# Substitutions in a minibinder against a cyclophilin-like fold protein

The target is a cyclophilin-like fold protein from Eubacteriales, or possibly one domain of it.

Target sequence: MKALTSMLLWFFLLPCMVSCTKPAETPPDPTPPSQTTQPEQDPQEPEQEEPSMQNNFYITAGGQTFTARFENNSSADALRQLLSQGDLTVDMSDYGDFEKVGNLGQSLPTNDQSITTQPGDVILYQGNSITIYYGTNTWSFTRLGKIENATREGLLQALGEGDVQVTFSLTPAQN

Starting binder sequence: QGEEERAQAVADLRRLMEQYGASEDYIEDVTGRLRKRLAEASDEEIGKVAESHVRFVEYLARQMQQ

All structures and binding outcomes here are computed predictions, not laboratory measurements.

## Design 1: R33Y

Is R33Y in the starting binder a gain, a loss or a wash? A predicted loss, so the starting binder remains the reference, the best design so far.

R33, on binder helix 2, lies against target Y95, Y125, W139 and F141, forms a salt bridge with E99 and hydrogen bonds to Y133. Tyrosine cannot keep the salt bridge, which may matter in this setting, but the variant has no reliable pose to confirm that.

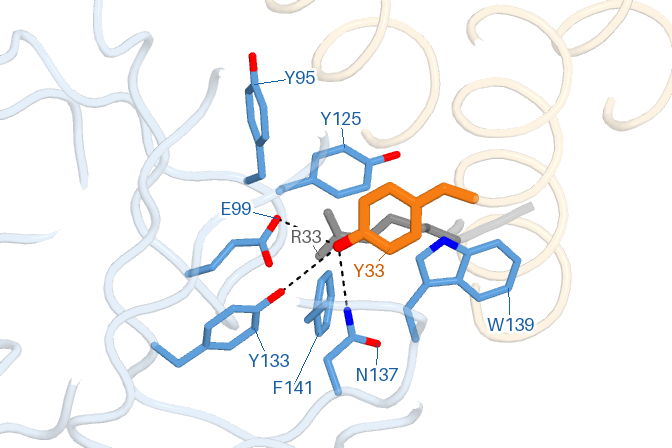
Binder R33Y, with the old side chain gray and the new one orange, among blue target residues including E99, Y125 and W139. Dashes in these pictures mark polar contacts in a single prediction; some don't hold up in repeat predictions, and the text doesn't count them.

## Design 2: R33N and Y59Q

Would R33N with Y59Q hurt how the binder sticks? Yes, the pair is predicted to hurt, and the reference stays.

Asparagine lacks the reach and charge of R33. On binder helix 3, glutamine replaces a tyrosine that touches target S93 and G102 and hydrogen bonds to the backbone of D91 and N103. The new contacts are uncertain, and either substitution could be responsible.

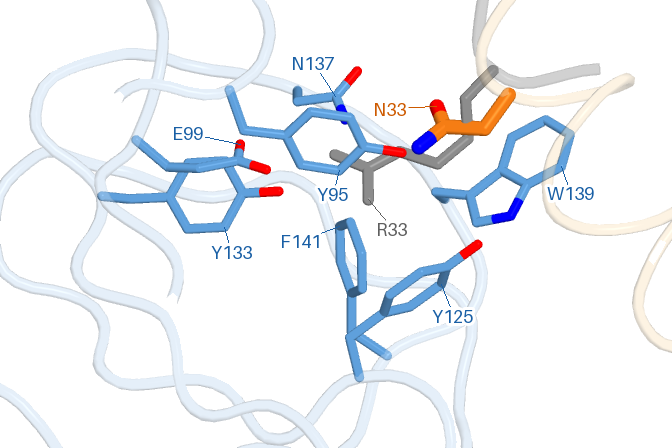
Binder R33N with target Y95, E99, Y125 and W139.

## Design 3: Y59M

Does Y59M reduce the binder's hold on the target? No, the predicted hold is about the same, and the reference is unchanged.

Methionine gives up the tyrosine's hydrogen bonds and rests on target V101 and G102. Elsewhere, binder V30 meets target Y125, and binder R37 bonds to the backbone of target G96. These gains plausibly offset the losses.

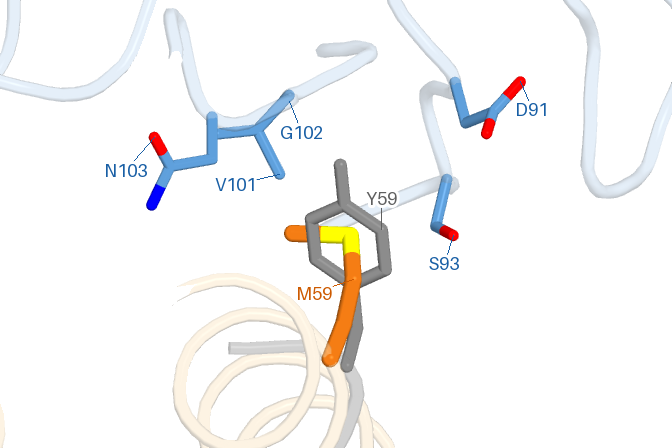
Binder Y59M beside target D91, S93, V101, G102 and N103.

## Design 4: R33F and Q63R

A quick check on R33F with Q63R: gain, loss or wash? A large predicted loss, so neither is kept.

Phenylalanine offers a ring to the target's aromatic residues, but nothing polar to E99 or Y133. Q63R adds a charge where binder helix 3 touches target N103. The variant cannot be placed with confidence, and the two effects cannot be separated.

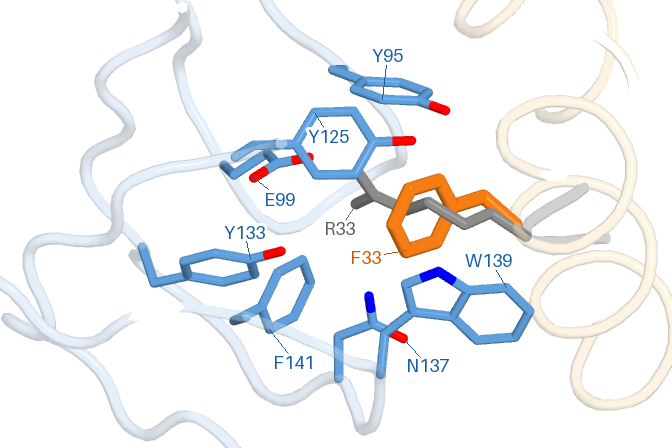
Binder R33F, laid onto the earlier design's pose, near target E99, Y133, W139 and F141.

## Design 5: D29W and V30F

Would D29W with V30F hurt binding? Yes, it is predicted to hurt badly, and the reference stands.

On binder helix 2, D29 hydrogen bonds to target Y125, Q126 and W139, while V30 only grazes target Y95 and Y125. Two bulky rings may break that polar network and crowd the helix, though no dependable pose shows this.

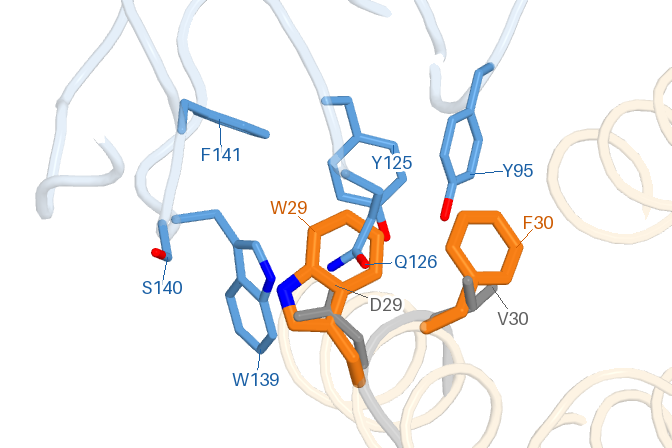
Binder D29W and V30F, laid onto the earlier design's pose, with target Y95, Y125, Q126 and W139.

## Design 6: Y26Q and R33I

Do Y26Q and R33I loosen the binder's hold? Yes, the expected hold is much weaker, and both are dropped.

Binder helix 2 loses the Y26 ring that leans on target Q126. Isoleucine at 33 is short, branched and uncharged, so it probably cannot span the site as arginine does. Where the new side chains settle is unclear, as is each one's share of the loss.

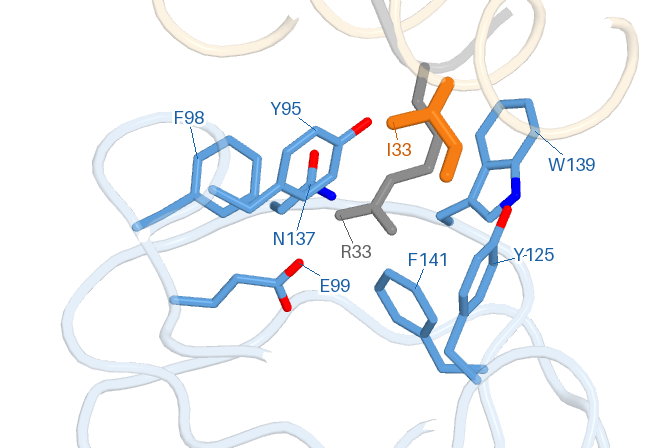
Binder R33I among target Y95, F98, E99, Y125 and W139.

## Design 7: V30A

Is V30A alone a gain, a loss or a wash? A large predicted loss, so the reference keeps its valine.

Binder V30 only brushes target Y95 and Y125, yet trimming it leaves no trustworthy pose. Those light contacts do not explain so large an effect.

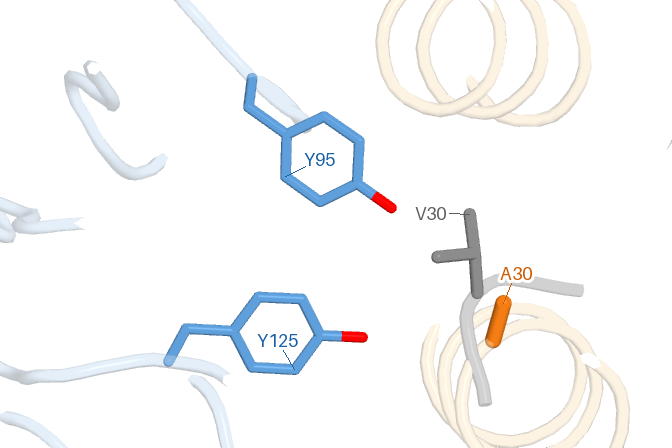
Binder V30A next to target Y95 and Y125.

## Design 8: Y26L and F56L

Would Y26L with F56L hurt how the binder sticks? No, the pair is predicted to help, and this design becomes the reference.

Binder L26 keeps the contact with target Q126. On helix 3, F56 touches target Y95, V101 and Y125, whereas the smaller L56 reaches only Y95.

The binder also shifts. Its R33 gains a hydrogen bond to target Y125, its R37 gains one to the backbone of target T136, and its R55 meets target Y95. Binder R33 and H53 leave that tyrosine, and binder Y59 loses its bond to target D91. The leucines may allow a better overall seating, but neither can be credited alone.

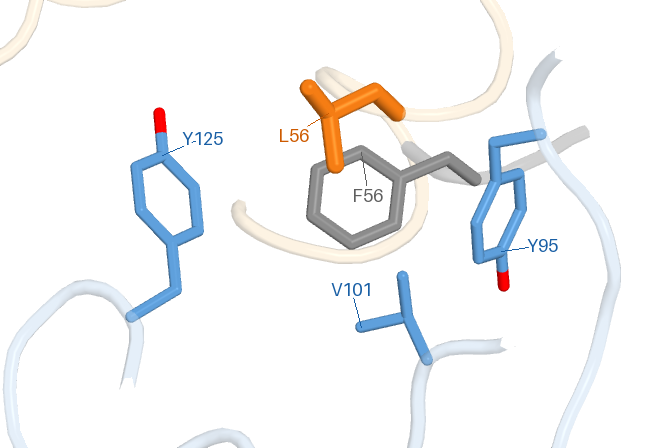
Binder F56L with target Y95, V101 and Y125.

## Design 9: V30A and R33Y

Do V30A and R33Y together reduce the hold? No, the predicted hold becomes firmer, and both enter the reference.

Binder Y33 gives up the salt bridge to target E99 and the hydrogen bond to Y125. It still lies against target Y125, W139 and F141, adds Y95, and bonds to N137, chemistry that suits a ring with a polar tip. Binder A30, like the valine, just grazes target Y125. As the pose moves again, binder K36 bonds to target N137 and the T138 backbone, and binder H53 bonds to target Y95.

Each substitution alone is a predicted loss in the starting binder. Alanine may make room for the tyrosine, or the two leucines may change what fits. These designs cannot distinguish the two explanations.

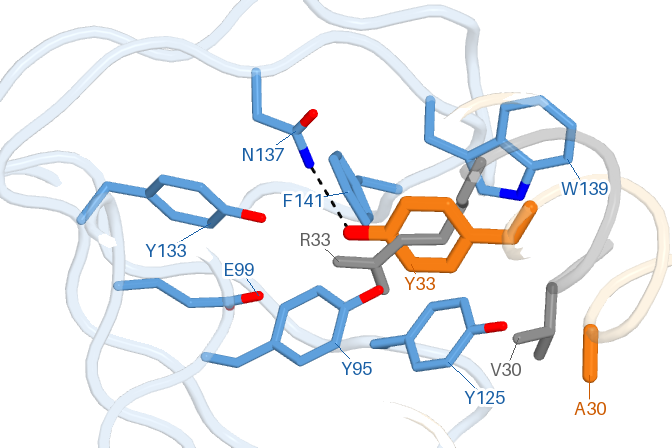
Binder R33Y and V30A among target Y95, Y125, N137, W139 and F141.

## Design 10: R37M and L60M

A quick check on R37M with L60M: gain, loss or wash? A predicted loss, so neither carries forward.

On binder helix 2, M37 touches target Y95 and F98 as arginine does, but without the charge. On helix 3, M60 keeps target Q126 and trades Y125 for N128. Binder L56 also leaves target Y125. Thinner packing around that ring may outweigh the new contacts of binder Q63 with target G105 and Q106, though either substitution could be the cause.

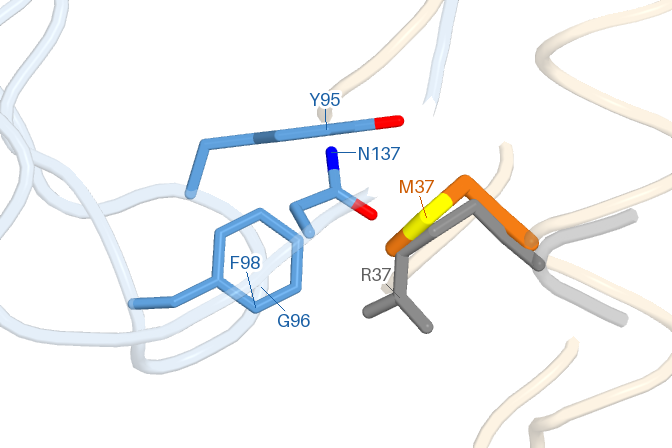
Binder R37M near target Y95, G96, F98 and N137.

## Design 11: Y33I and R62Q

Would Y33I with R62Q hurt binding? Yes, it is predicted to hurt greatly, and the reference stays.

Isoleucine has neither the ring that binder Y33 sets among the target's aromatic residues nor a hydroxyl for target N137. Binder R62, on helix 3, hardly reaches target N103, so position 33 is the likelier cause. That is an inference, since the substitutions come together and the new pose is uncertain.

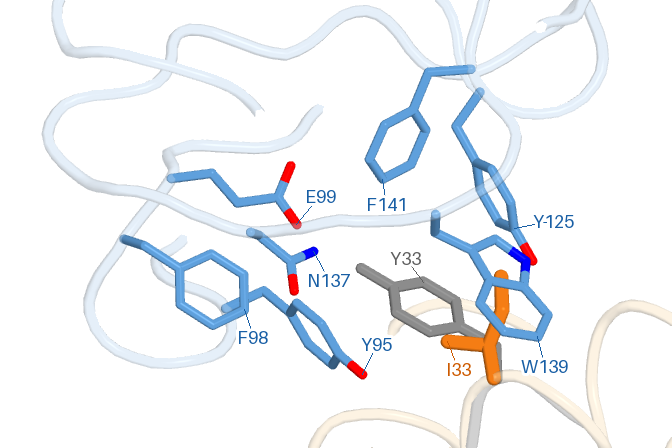
Binder Y33I, laid onto the earlier design's pose, with target Y95, Y125, N137 and W139.

## Design 12: Y59M

Does Y59M reduce the hold of the current reference? No, the modelled hold is firmer, and this design takes over as the reference.

Like the tyrosine, binder M59 lies along target V101, G102 and N103 and keeps a backbone hydrogen bond to N103. The backbone bond to target N128 now comes from binder L60, and binder Q63 gains contact with target Q106.

The same substitution is a wash in design 3. Here the tyrosine has already lost its bond to target D91, so a flexible nonpolar replacement may have less to make up for.

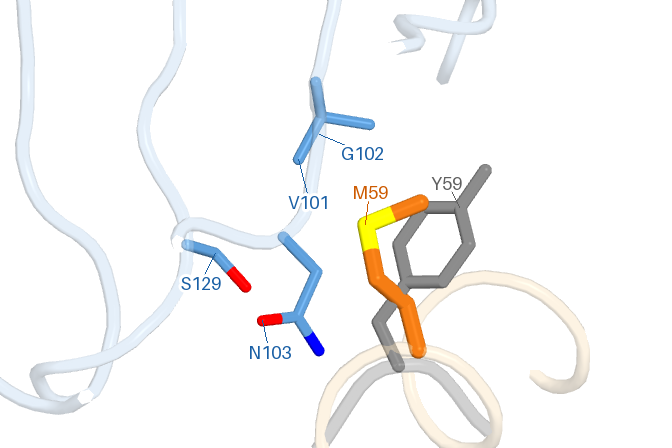
Binder Y59M, with the old binder laid onto the new pose, beside target V101, G102, N103 and S129.

## Design 13: L26F and Y33R

Is L26F with Y33R a gain, a loss or a wash? A large predicted loss, and both are discarded.

Binder F26 still touches target Q126. R33 restores the links to target E99 and Y133 but gives up Y95 and N137. The pose shifts, and binder L56, M59 and L60 lose packing against target Y125, N103 and Q126, respectively. The salt bridge apparently cannot compensate, though either substitution might drive the shift.

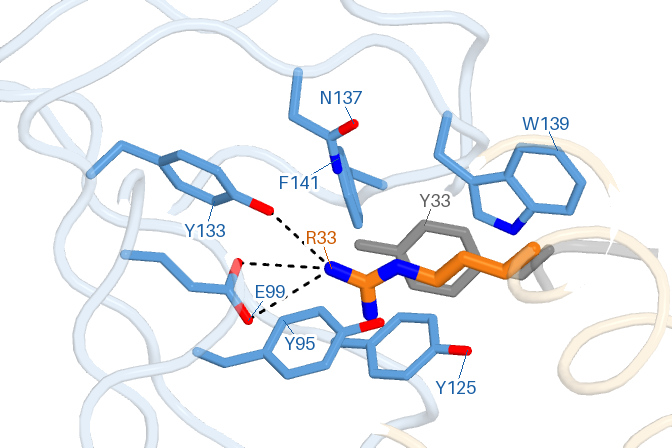
Binder Y33R among target Y95, E99, Y125, Y133 and W139.

## Design 14: S23N and D29V

Would S23N with D29V hurt how the binder sticks? Yes, it is expected to hurt severely, so the reference is retained.

Binder position 23 sits in a loop and makes no lasting target contact with either side chain. V29 still touches target Q126 but cannot form the aspartate's hydrogen bonds to Y125, Q126 and W139. The binder moves, and its L26, S52 and L56 each lose packing. The missing polar network is the likelier cause, consistent with design 5, although neither design changes D29 alone.

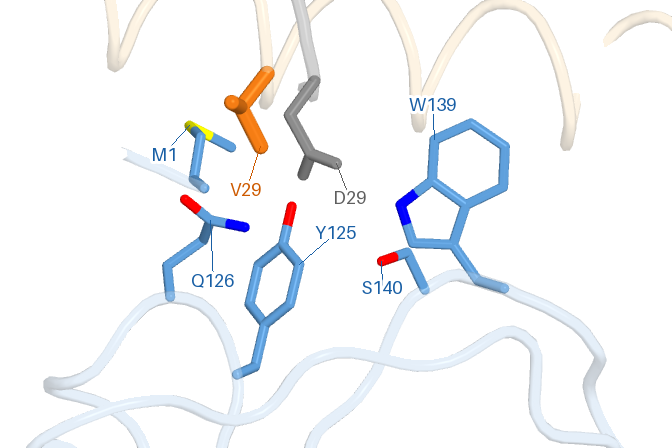
Binder D29V with target Y125, Q126, W139 and S140.

## Design 15: L56V and R62K

Do L56V and R62K reduce the hold? Yes, the predicted hold is reduced, and neither is kept.

In the reference, binder L56 touches target Y95, V101 and Y125. The shorter valine misses V101, and binder Y33 loses contact with target Y95. Binder K62, like the arginine, only skims target N103, so lost reach at position 56 seems the more probable explanation.

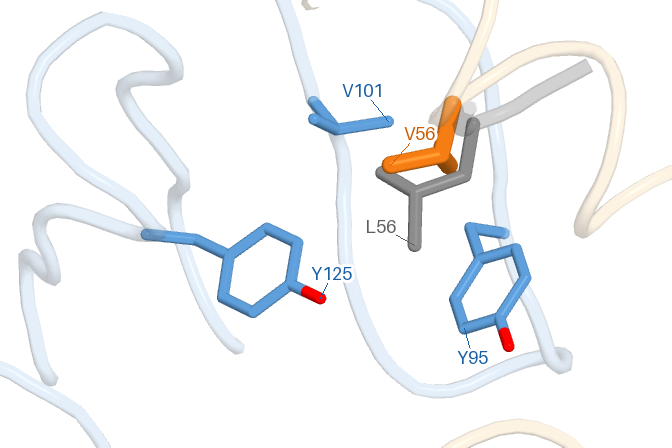
Binder L56V beside target Y95, V101 and Y125.

## The best design

Design 12 is the best overall, with a confidently modelled interface and far better predicted binding than the start. It carries Y26L, V30A, R33Y, F56L and Y59M.

Final binder sequence: QGEEERAQAVADLRRLMEQYGASEDLIEDATGYLRKRLAEASDEEIGKVAESHVRLVEMLARQMQQ

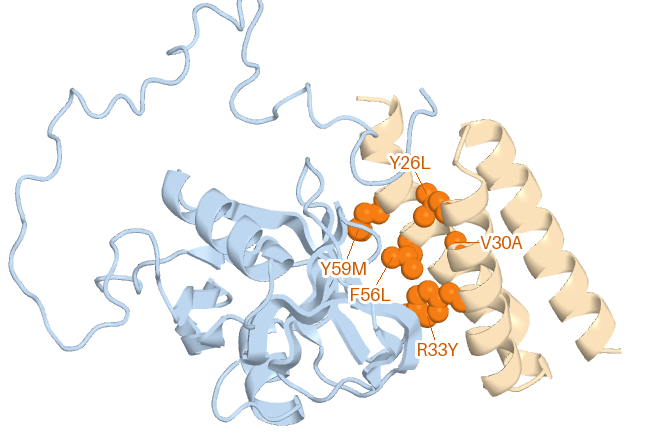
The whole final complex, with the target pale blue, the binder pale orange and side chains that differ from the start as orange spheres.

## What this target wants from a binder

On binder helix 2, the predictions favor aspartate at 29 to hydrogen bond with target Y125, Q126 and W139. They favor tyrosine at 33 among target Y95, Y125, W139 and F141, a preference seen only alongside binder L26, A30 and L56. The long polar side chains of binder K36 and R37 add bonds to target N137 and Y95, respectively.

On helix 3, they favor medium-sized nonpolar side chains: leucine at 56 against target Y95, V101 and Y125, methionine at 59 along target V101 to N103, and leucine at 60 against target Y125 and Q126. Binder H53 adds a hydrogen bond to target Y95, and binder Q63 bonds to target S107 and N128.

The predictions disfavor designs with a hydrophobic residue at binder position 29, with asparagine, isoleucine or phenylalanine at 33, or with valine at 56, although each is tested only with a second substitution. They also argue against rejecting a substitution for good, since one that loses alone can be part of a gain once its neighbors change.